Student: The target is a bacterial DNA-binding transcriptional regulator of the ArsR family: MAAEPDTCDLLCLDVPKAERVRASMPSVEELERRAAAAKALGDPTRLGLAVALGEAGTACVCDLAWIAGRSERLVSHHARQLKAAGVARSRREGKMVMYELTEHGAALLATVLGHRDEAVR

The starting design is a 94-residue minibinder: GSSELAGLSPEYVEMLKRMVAVFLAPPEKIEQADEFAEENPEEVLEMMEIIEEYAGGNAEKALEFLLSEAKEDLDEEEYEEKKERITEIYEDYQ

Backbone model:
Amino acid sequence: MAAEPDTCDLLCLDVPKAERVRASMPSVEELERRAAAAKALGDPTRLGLAVALGEAGTACVCDLAWIAGRSERLVSHHARQLKAAGVARSRREGKMVMYELTEHGAALLATVLGHRDEAVR
Amino acid sequence: GSSELAGLSPEYVEMLKRMVAVFLAPPEKIEQADEFAEENPEEVLEMMEIIEEYAGGNAEKALEFLLSEAKEDLDEEEYEEKKERITEIYEDYQ
């Protein structure tokens, strides 16, 4: 009896290709970092905040909350999520904490928004 | 609502809603946090869902999450005021 074509066992494995791909795989740590960044933009509120940061350049939580029409506490939670994932960073300017997109975050955002036909910067 | 809140007791959900109301309320509306929550039901629901992804119906974990968020966010005076009120709500339901 012939095995079905859509089943796979060790006899179907293309070992040379599989070995080449395995050797070129990113580390687990790199995969975790990049997956966290993608997950950070997988929420409508956080995606909107990232867009606002891209447009404003820098913004504090109060500015972001005003722009989004959302409470400062909810926006602050989401902004910290963007920072923890490396999509945004923060710095203190006087008494305010200002957020901005990282270069990686801006590039990821552009991809998510489908800006592949335009020069982003 | 949402699937995170489905199956939770009405008493737990009411406690969580009231704790979230205090957390979300601006400083001048802490005394009227329940009214603030009634005026902002989508905000309250979103925050409750965020908490439940962590807490899973566990009241102590819900309290821990909210106090940690408040501590990250607020100056000492506002933090202590919200901590006191949120903790009172938690204790009332225990």

How does it sit on the target?

Tutor: Every structure and outcome here is computed; none is measured. The binder covers an arginine-rich, mostly helical patch. Its helix 3 meets target T45, R70, S71, L74, H77 and H78, while helix 4 faces target R73, S76, H77 and R80. Helix 1 also touches that R73. We compare each design with the template, meaning the best so far.

Student: Binder L74, in a loop, rests against target R73. Would you expect L74E to destabilise the complex?

Tutor: No, the complex is predicted to be stabilised. The glutamate forms a salt bridge with target R73, although binder D73 loses its own. An acid probably suits the arginine better than leucine does. This design becomes the template.

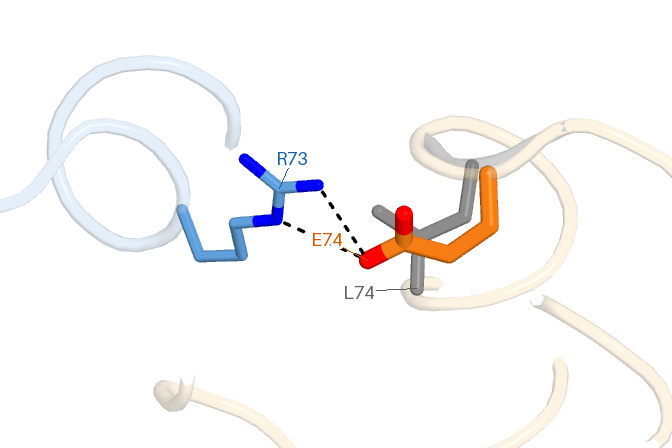
L74E beside target R73, with the old side chain gray, the new one orange and target residues blue. Each close-up shows one of several predicted models, with close polar atoms joined by dashes; only those that persist from model to model count as bonds in the text.

Student: Binder E72, in helix 4, lies against target R80. Does E72R help or hurt?

Tutor: Neither, by prediction, so the template stays. The arginine still touches target R80 despite their like charges, and binder F65 gains contact with target H77. Charge seems to matter little here.

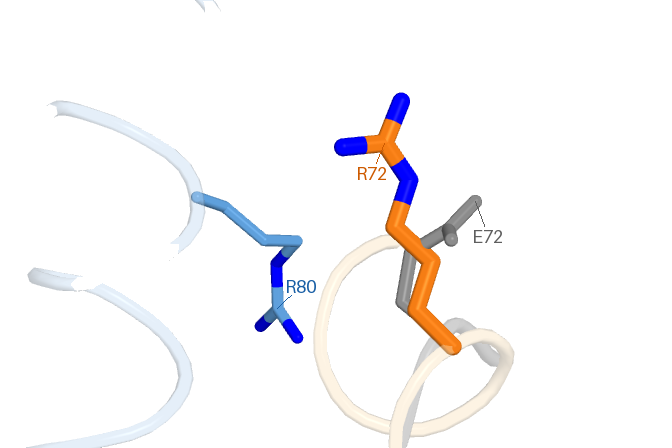
E72R beside target R80.

Student: Binder A25, in a loop, only grazes target R73. Does A25V compromise recognition?

Tutor: No, predicted recognition improves, and the template takes on V25. Valine also only grazes that arginine, so its own contacts don't explain the gain. Binder L24 and E43 now meet target L74, while E43 loses its salt bridge to target R70. Perhaps the branched side chain shifts how its neighbours sit.

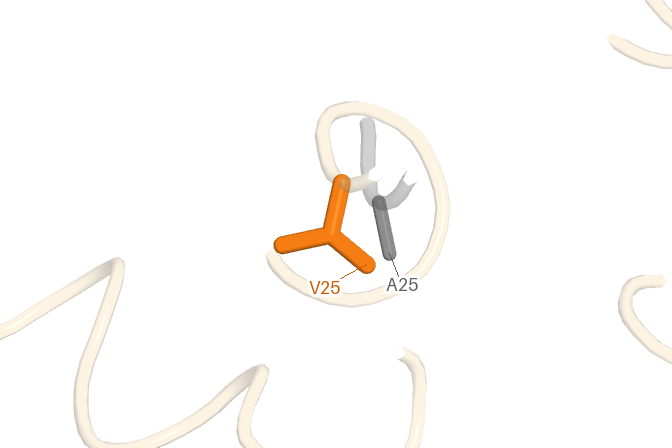
A25V, with no target residue close enough to draw.

Student: Binder E74 pairs with target R73. My colleague thinks E74Q binds more poorly than the template. Is that true?

Tutor: Yes, predicted binding is far weaker, so E74 stays. Glutamine touches target R73 but cannot form a salt bridge. Binder E78 picks one up with that arginine, and binder E72 loses contact with target R80. Since glutamine is about glutamate's size, the charge at this position probably matters.

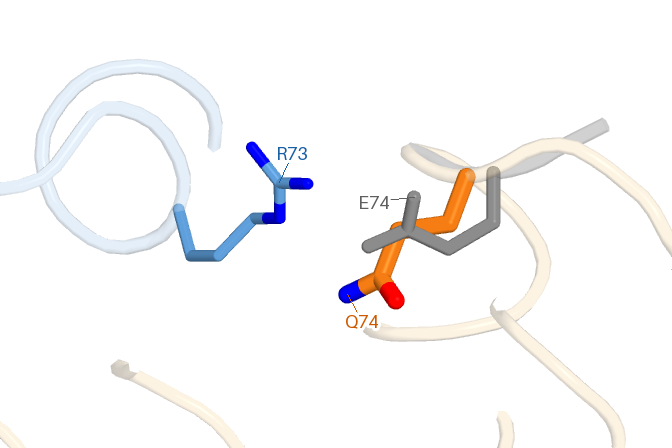
E74Q beside target R73.

Student: Binder E69, in helix 4, lies against target H77, hydrogen-bonds to it and forms a salt bridge with target R80. True or false: E69W would cost some binding.

Tutor: True, and the predicted loss is large. This design cannot be placed confidently on the target, so its contacts are unknown. Bulky, neutral tryptophan presumably cannot reproduce the acid's links to both residues.

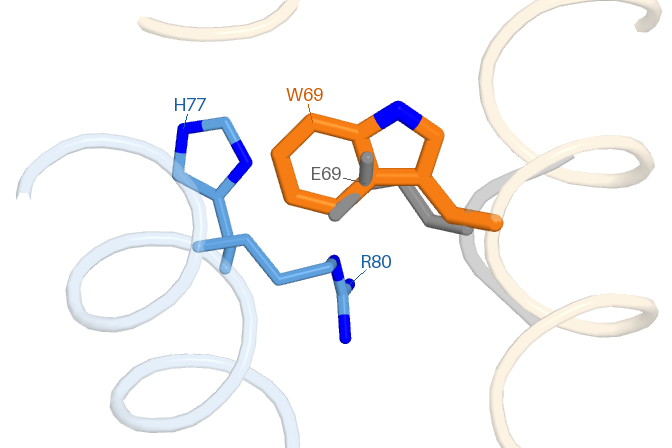
E69W laid onto the template's pose, with target H77 and R80.

Student: Binder P26, in a loop, just brushes target R73. Would you expect P26D to destabilise the complex?

Tutor: No, predicted stability stays about the same, and the template keeps proline. Aspartate gains a salt bridge to target R73, but losing proline's rigidity may offset it.

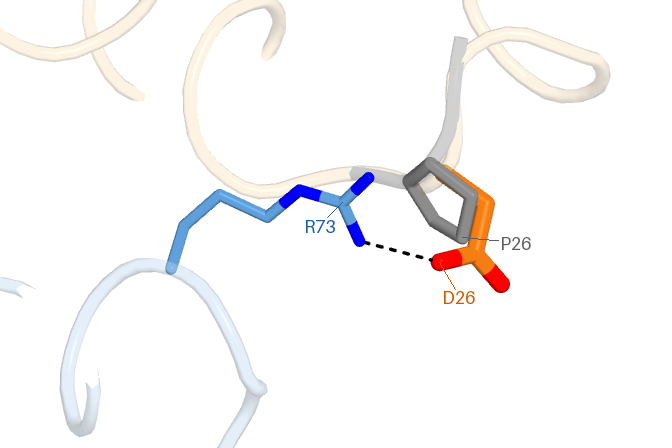
P26D beside target R73.

Student: Binder E46, in helix 3, hydrogen-bonds to target T45 and H78, forms a salt bridge with target R70, touches target L74 and sits near the like-charged target D43. Does E46F help or hurt?

Tutor: It hurts predicted binding badly, and no reliable pose emerges. Phenylalanine can make neither the hydrogen bonds nor the salt bridge, and its ring probably fits poorly among these polar groups.

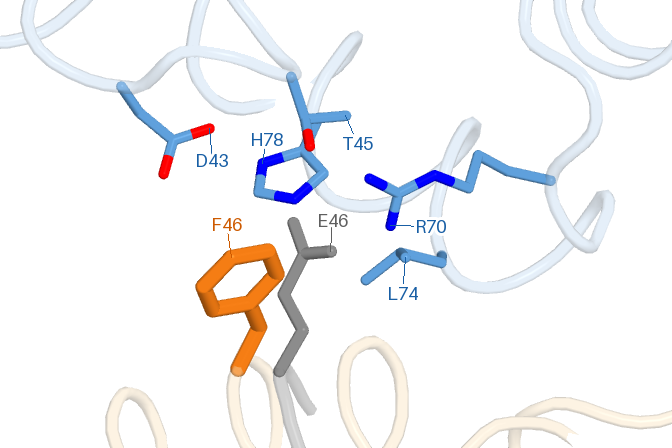
E46F with target D43, T45, R70, L74 and H78.

Student: Binder E43, in helix 3, touches target R70, S71 and L74, and hydrogen-bonds to that serine's backbone and side chain. Does E43D compromise recognition?

Tutor: No, recognition is predicted to improve, and this becomes the template. Aspartate keeps both hydrogen bonds and restores the salt bridge to target R70. Binder F36 now meets target S71, and binder E42 meets target R70. The shorter acid may let the surfaces settle closer.

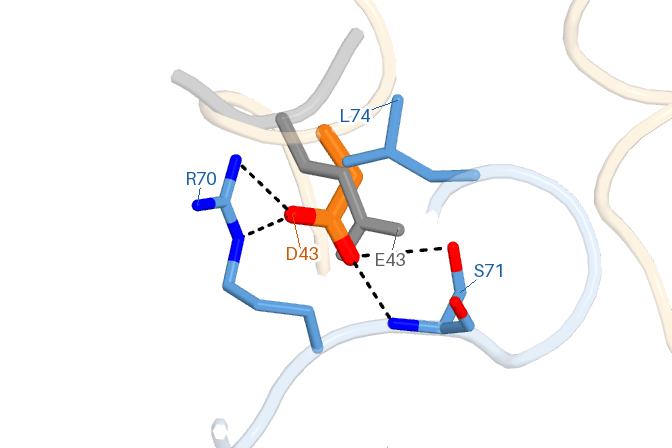
E43D with target R70, S71 and L74.

Student: Binder E46 reaches target T45, R70, L74 and H78. My colleague expects the same shortening there, E46D, to weaken binding. What is your opinion?

Tutor: The prediction agrees with your colleague. Aspartate keeps the salt bridge to target R70 and contact with target L74, but loses the hydrogen bonds to target T45 and H78. It is probably too short to reach them.

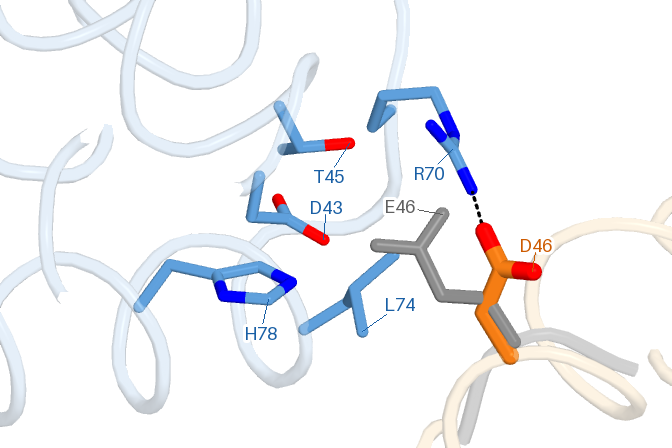
E46D with target D43, T45, R70, L74 and H78.

Student: Binder L24, in helix 1, nestles against target R73 and L74. True or false: L24K would cost some binding.

Tutor: True, much of the predicted binding is lost, and the design has no dependable placement. Lysine likely spoils a nonpolar contact while bringing positive charge near target R73.

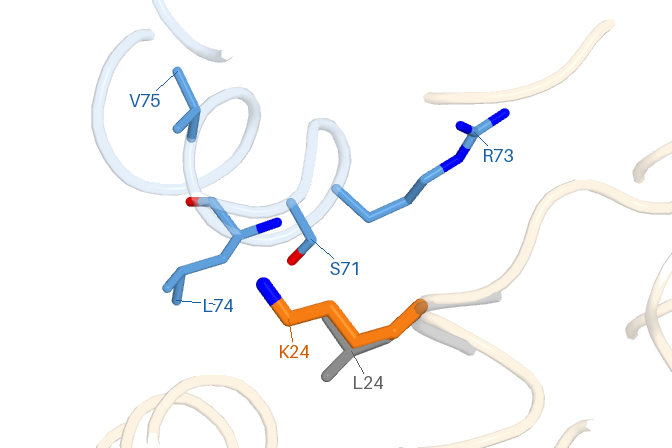
L24K laid onto the template's pose, with target S71, R73, L74 and V75.

Student: Binder E52, in helix 3, has no consistent contact with the target. Would you expect E52V to destabilise the complex?

Tutor: No, stability is expected to stay much the same. Valine makes no lasting contact either, which probably explains the indifference. The template is unchanged.

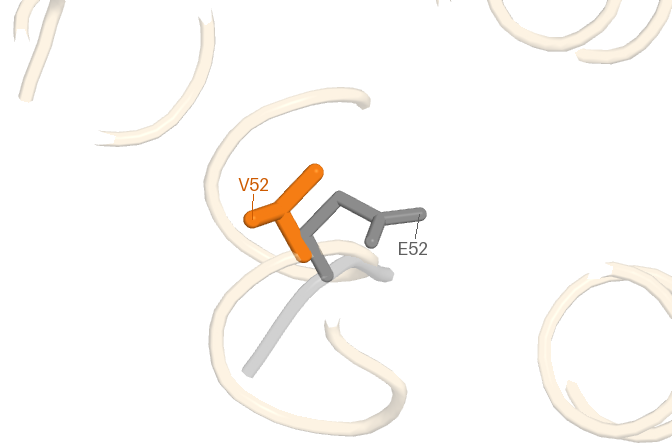
E52V, with no target residue close enough to draw.

Student: Binder E46 makes its hydrogen bonds and salt bridge close to another acid, target D43. Does E46R help or hurt?

Tutor: It hurts in the prediction. Arginine pairs with target D43 and still touches target L74, but gives up the bonds to target T45, H78 and R70. Binder F36 and E42 lose their contacts too. The new salt bridge apparently cannot repay the lost network.

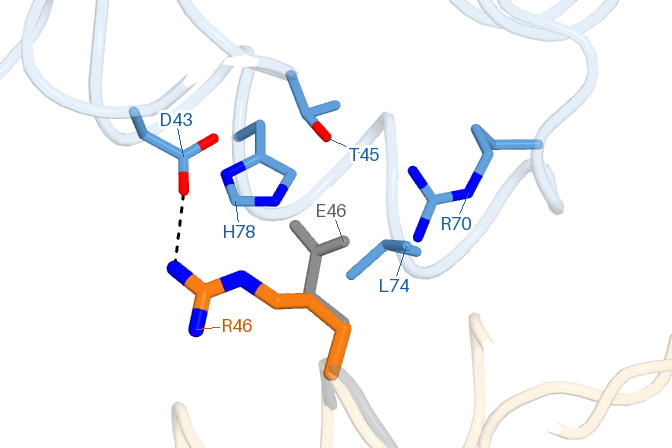
E46R with target D43, T45, R70, L74 and H78.

Student: Binder F23, in helix 1, leans on target R73. Does F23W compromise recognition?

Tutor: No, predicted recognition is essentially unaffected, and F23 stays. Tryptophan touches target R73 and L74, while binder L24 leaves those two for target S71. The larger ring seems merely to redistribute the packing.

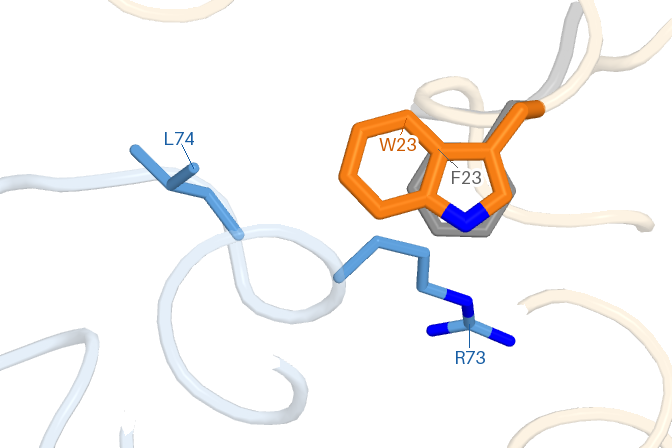
F23W with target R73 and L74.

Student: My colleague thinks F23R, replacing that same ring beside target R73, binds more poorly than the template. Do you agree?

Tutor: Yes, modelled binding is weaker. The arginine still touches target R73, but puts positive charge near it and target R80, so repulsion is a likely cause. Target S71 also loses its contact with binder F36 and a hydrogen bond with binder D43.

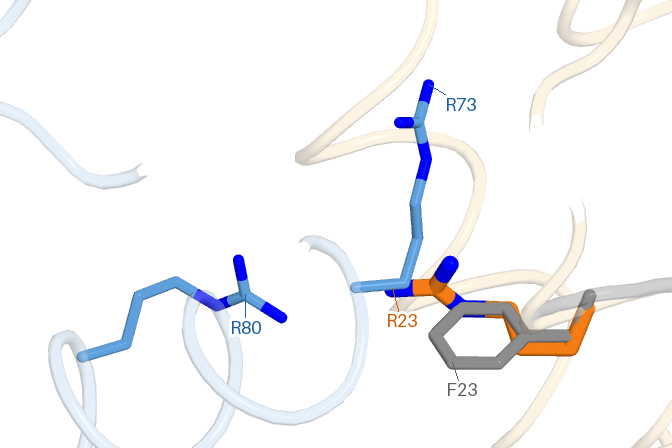
F23R with target R73 and R80.

Student: Binder Y54, in helix 3, makes no persistent target contact. True or false: Y54K would cost some binding.

Tutor: False; predicted binding is retained, and the template stays. Lysine finds no steady partner either, suggesting a peripheral position. Binder F36 slips away from target S71 at no evident cost.

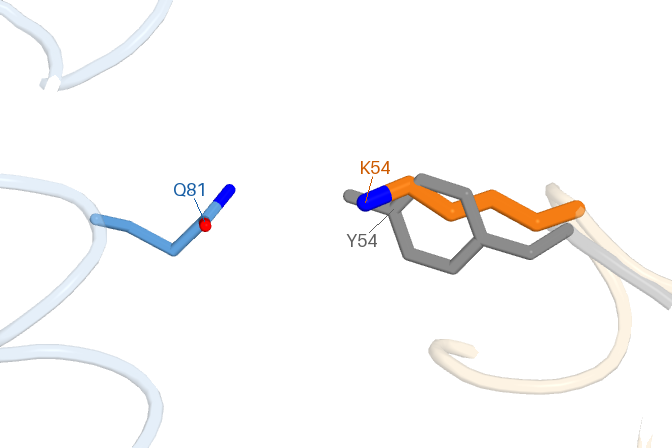
Y54K with target Q81.

Student: Binder D43 pairs with target R70, hydrogen-bonds to target S71 and touches target L74. Would you expect D43K to destabilise the complex?

Tutor: Yes, the complex is predicted to be greatly destabilised, with no trustworthy pose. Lysine would face the arginine with a like charge and cannot accept hydrogen bonds, which probably undoes this anchor.

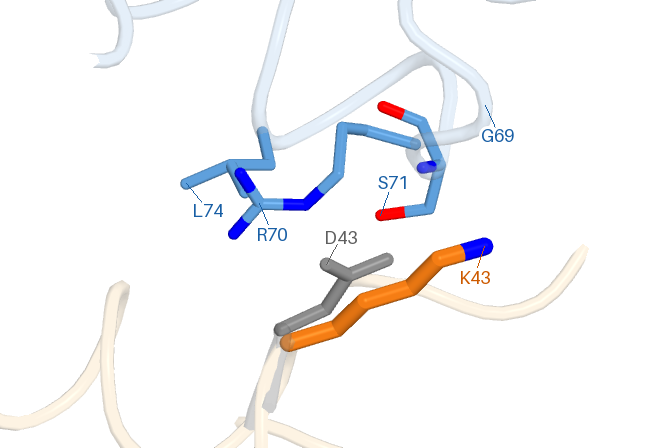
D43K laid onto the template's pose, with target G69, R70, S71 and L74.

Student: Binder E72 still lies against target R80. Does E72L help or hurt?

Tutor: Neither, as computed, so E72 remains. Leucine touches the same arginine. Acidic, basic and nonpolar side chains all manage this contact, so it seems undemanding.

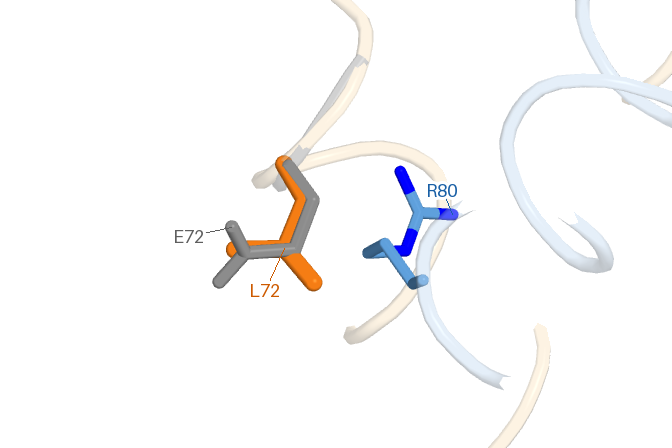
E72L beside target R80.

Student: Binder E42, in helix 3, rests on target R70. Does E42A compromise recognition?

Tutor: No, modelled recognition is about the same, and the template holds. Alanine scarcely reaches target R70, suggesting that the glutamate's contact contributes little.

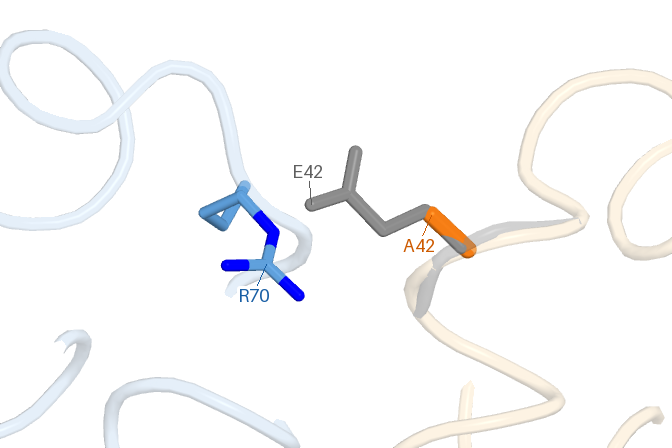
E42A beside target R70.

Student: Binder E74 has its salt bridge to target R73. Is it true, as my colleague suspects, that E74Y binds more poorly?

Tutor: Yes, binding is predicted to weaken. Tyrosine lies against target R73, which now pairs with binder D73 and is no longer close to binder K82. Binder L24 loses target L74, and binder F36 loses target S71. The missing charge is again the likely cause, though the contacts don't explain why glutamine fares worse.

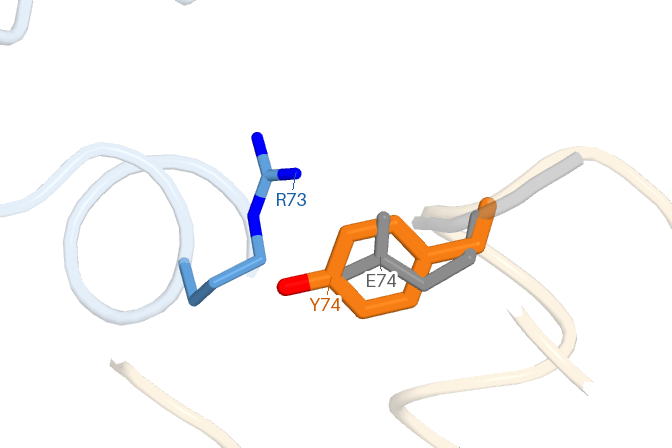
E74Y beside target R73.

Student: Which design comes out best overall?

Tutor: The one carrying the replacements L74E, A25V and E43D: GSSELAGLSPEYVEMLKRMVAVFLVPPEKIEQADEFAEENPEDVLEMMEIIEEYAGGNAEKALEFLLSEAKEDEDEEEYEEKKERITEIYEDYQ

Its predicted binding is far better than the starting design's, and its interface is modelled with confidence.

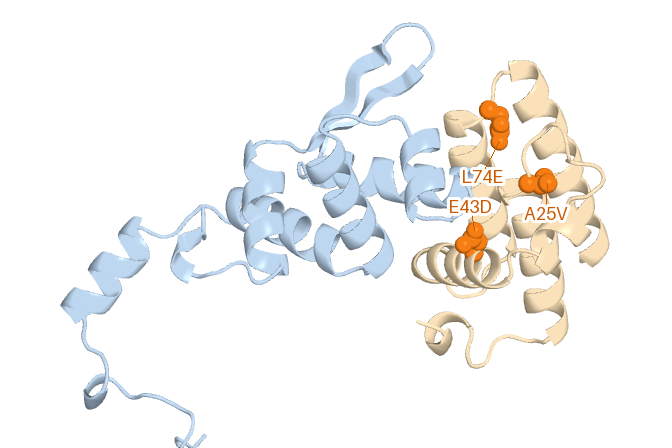
The final complex, with the target pale blue, the binder pale orange and side chains that differ from the start as orange spheres.

Student: So what does this target want from a binder?

Tutor: The predictions favor well-placed acids of suitable length. Binder position 43 prefers aspartate for target R70 and S71, whereas position 46 prefers glutamate, which also reaches target T45 and H78. Binder E69 serves target H77 and R80, and binder E74 pairs with target R73.

Beside these, they favor an aromatic ring at binder position 23, leucine at 24 and valine at 25. Binder M47, I50 and D73 also contact the target, but no replacement tests them. Binder positions 26, 42, 52, 54 and 72 tolerate the replacements tried, so an extra contact or salt bridge need not bring a gain.

The predictions argue against positive charge at binder positions 23, 24, 43 and 46, against aromatic rings in place of the acids at 46 and 69, and against neutral side chains at 74.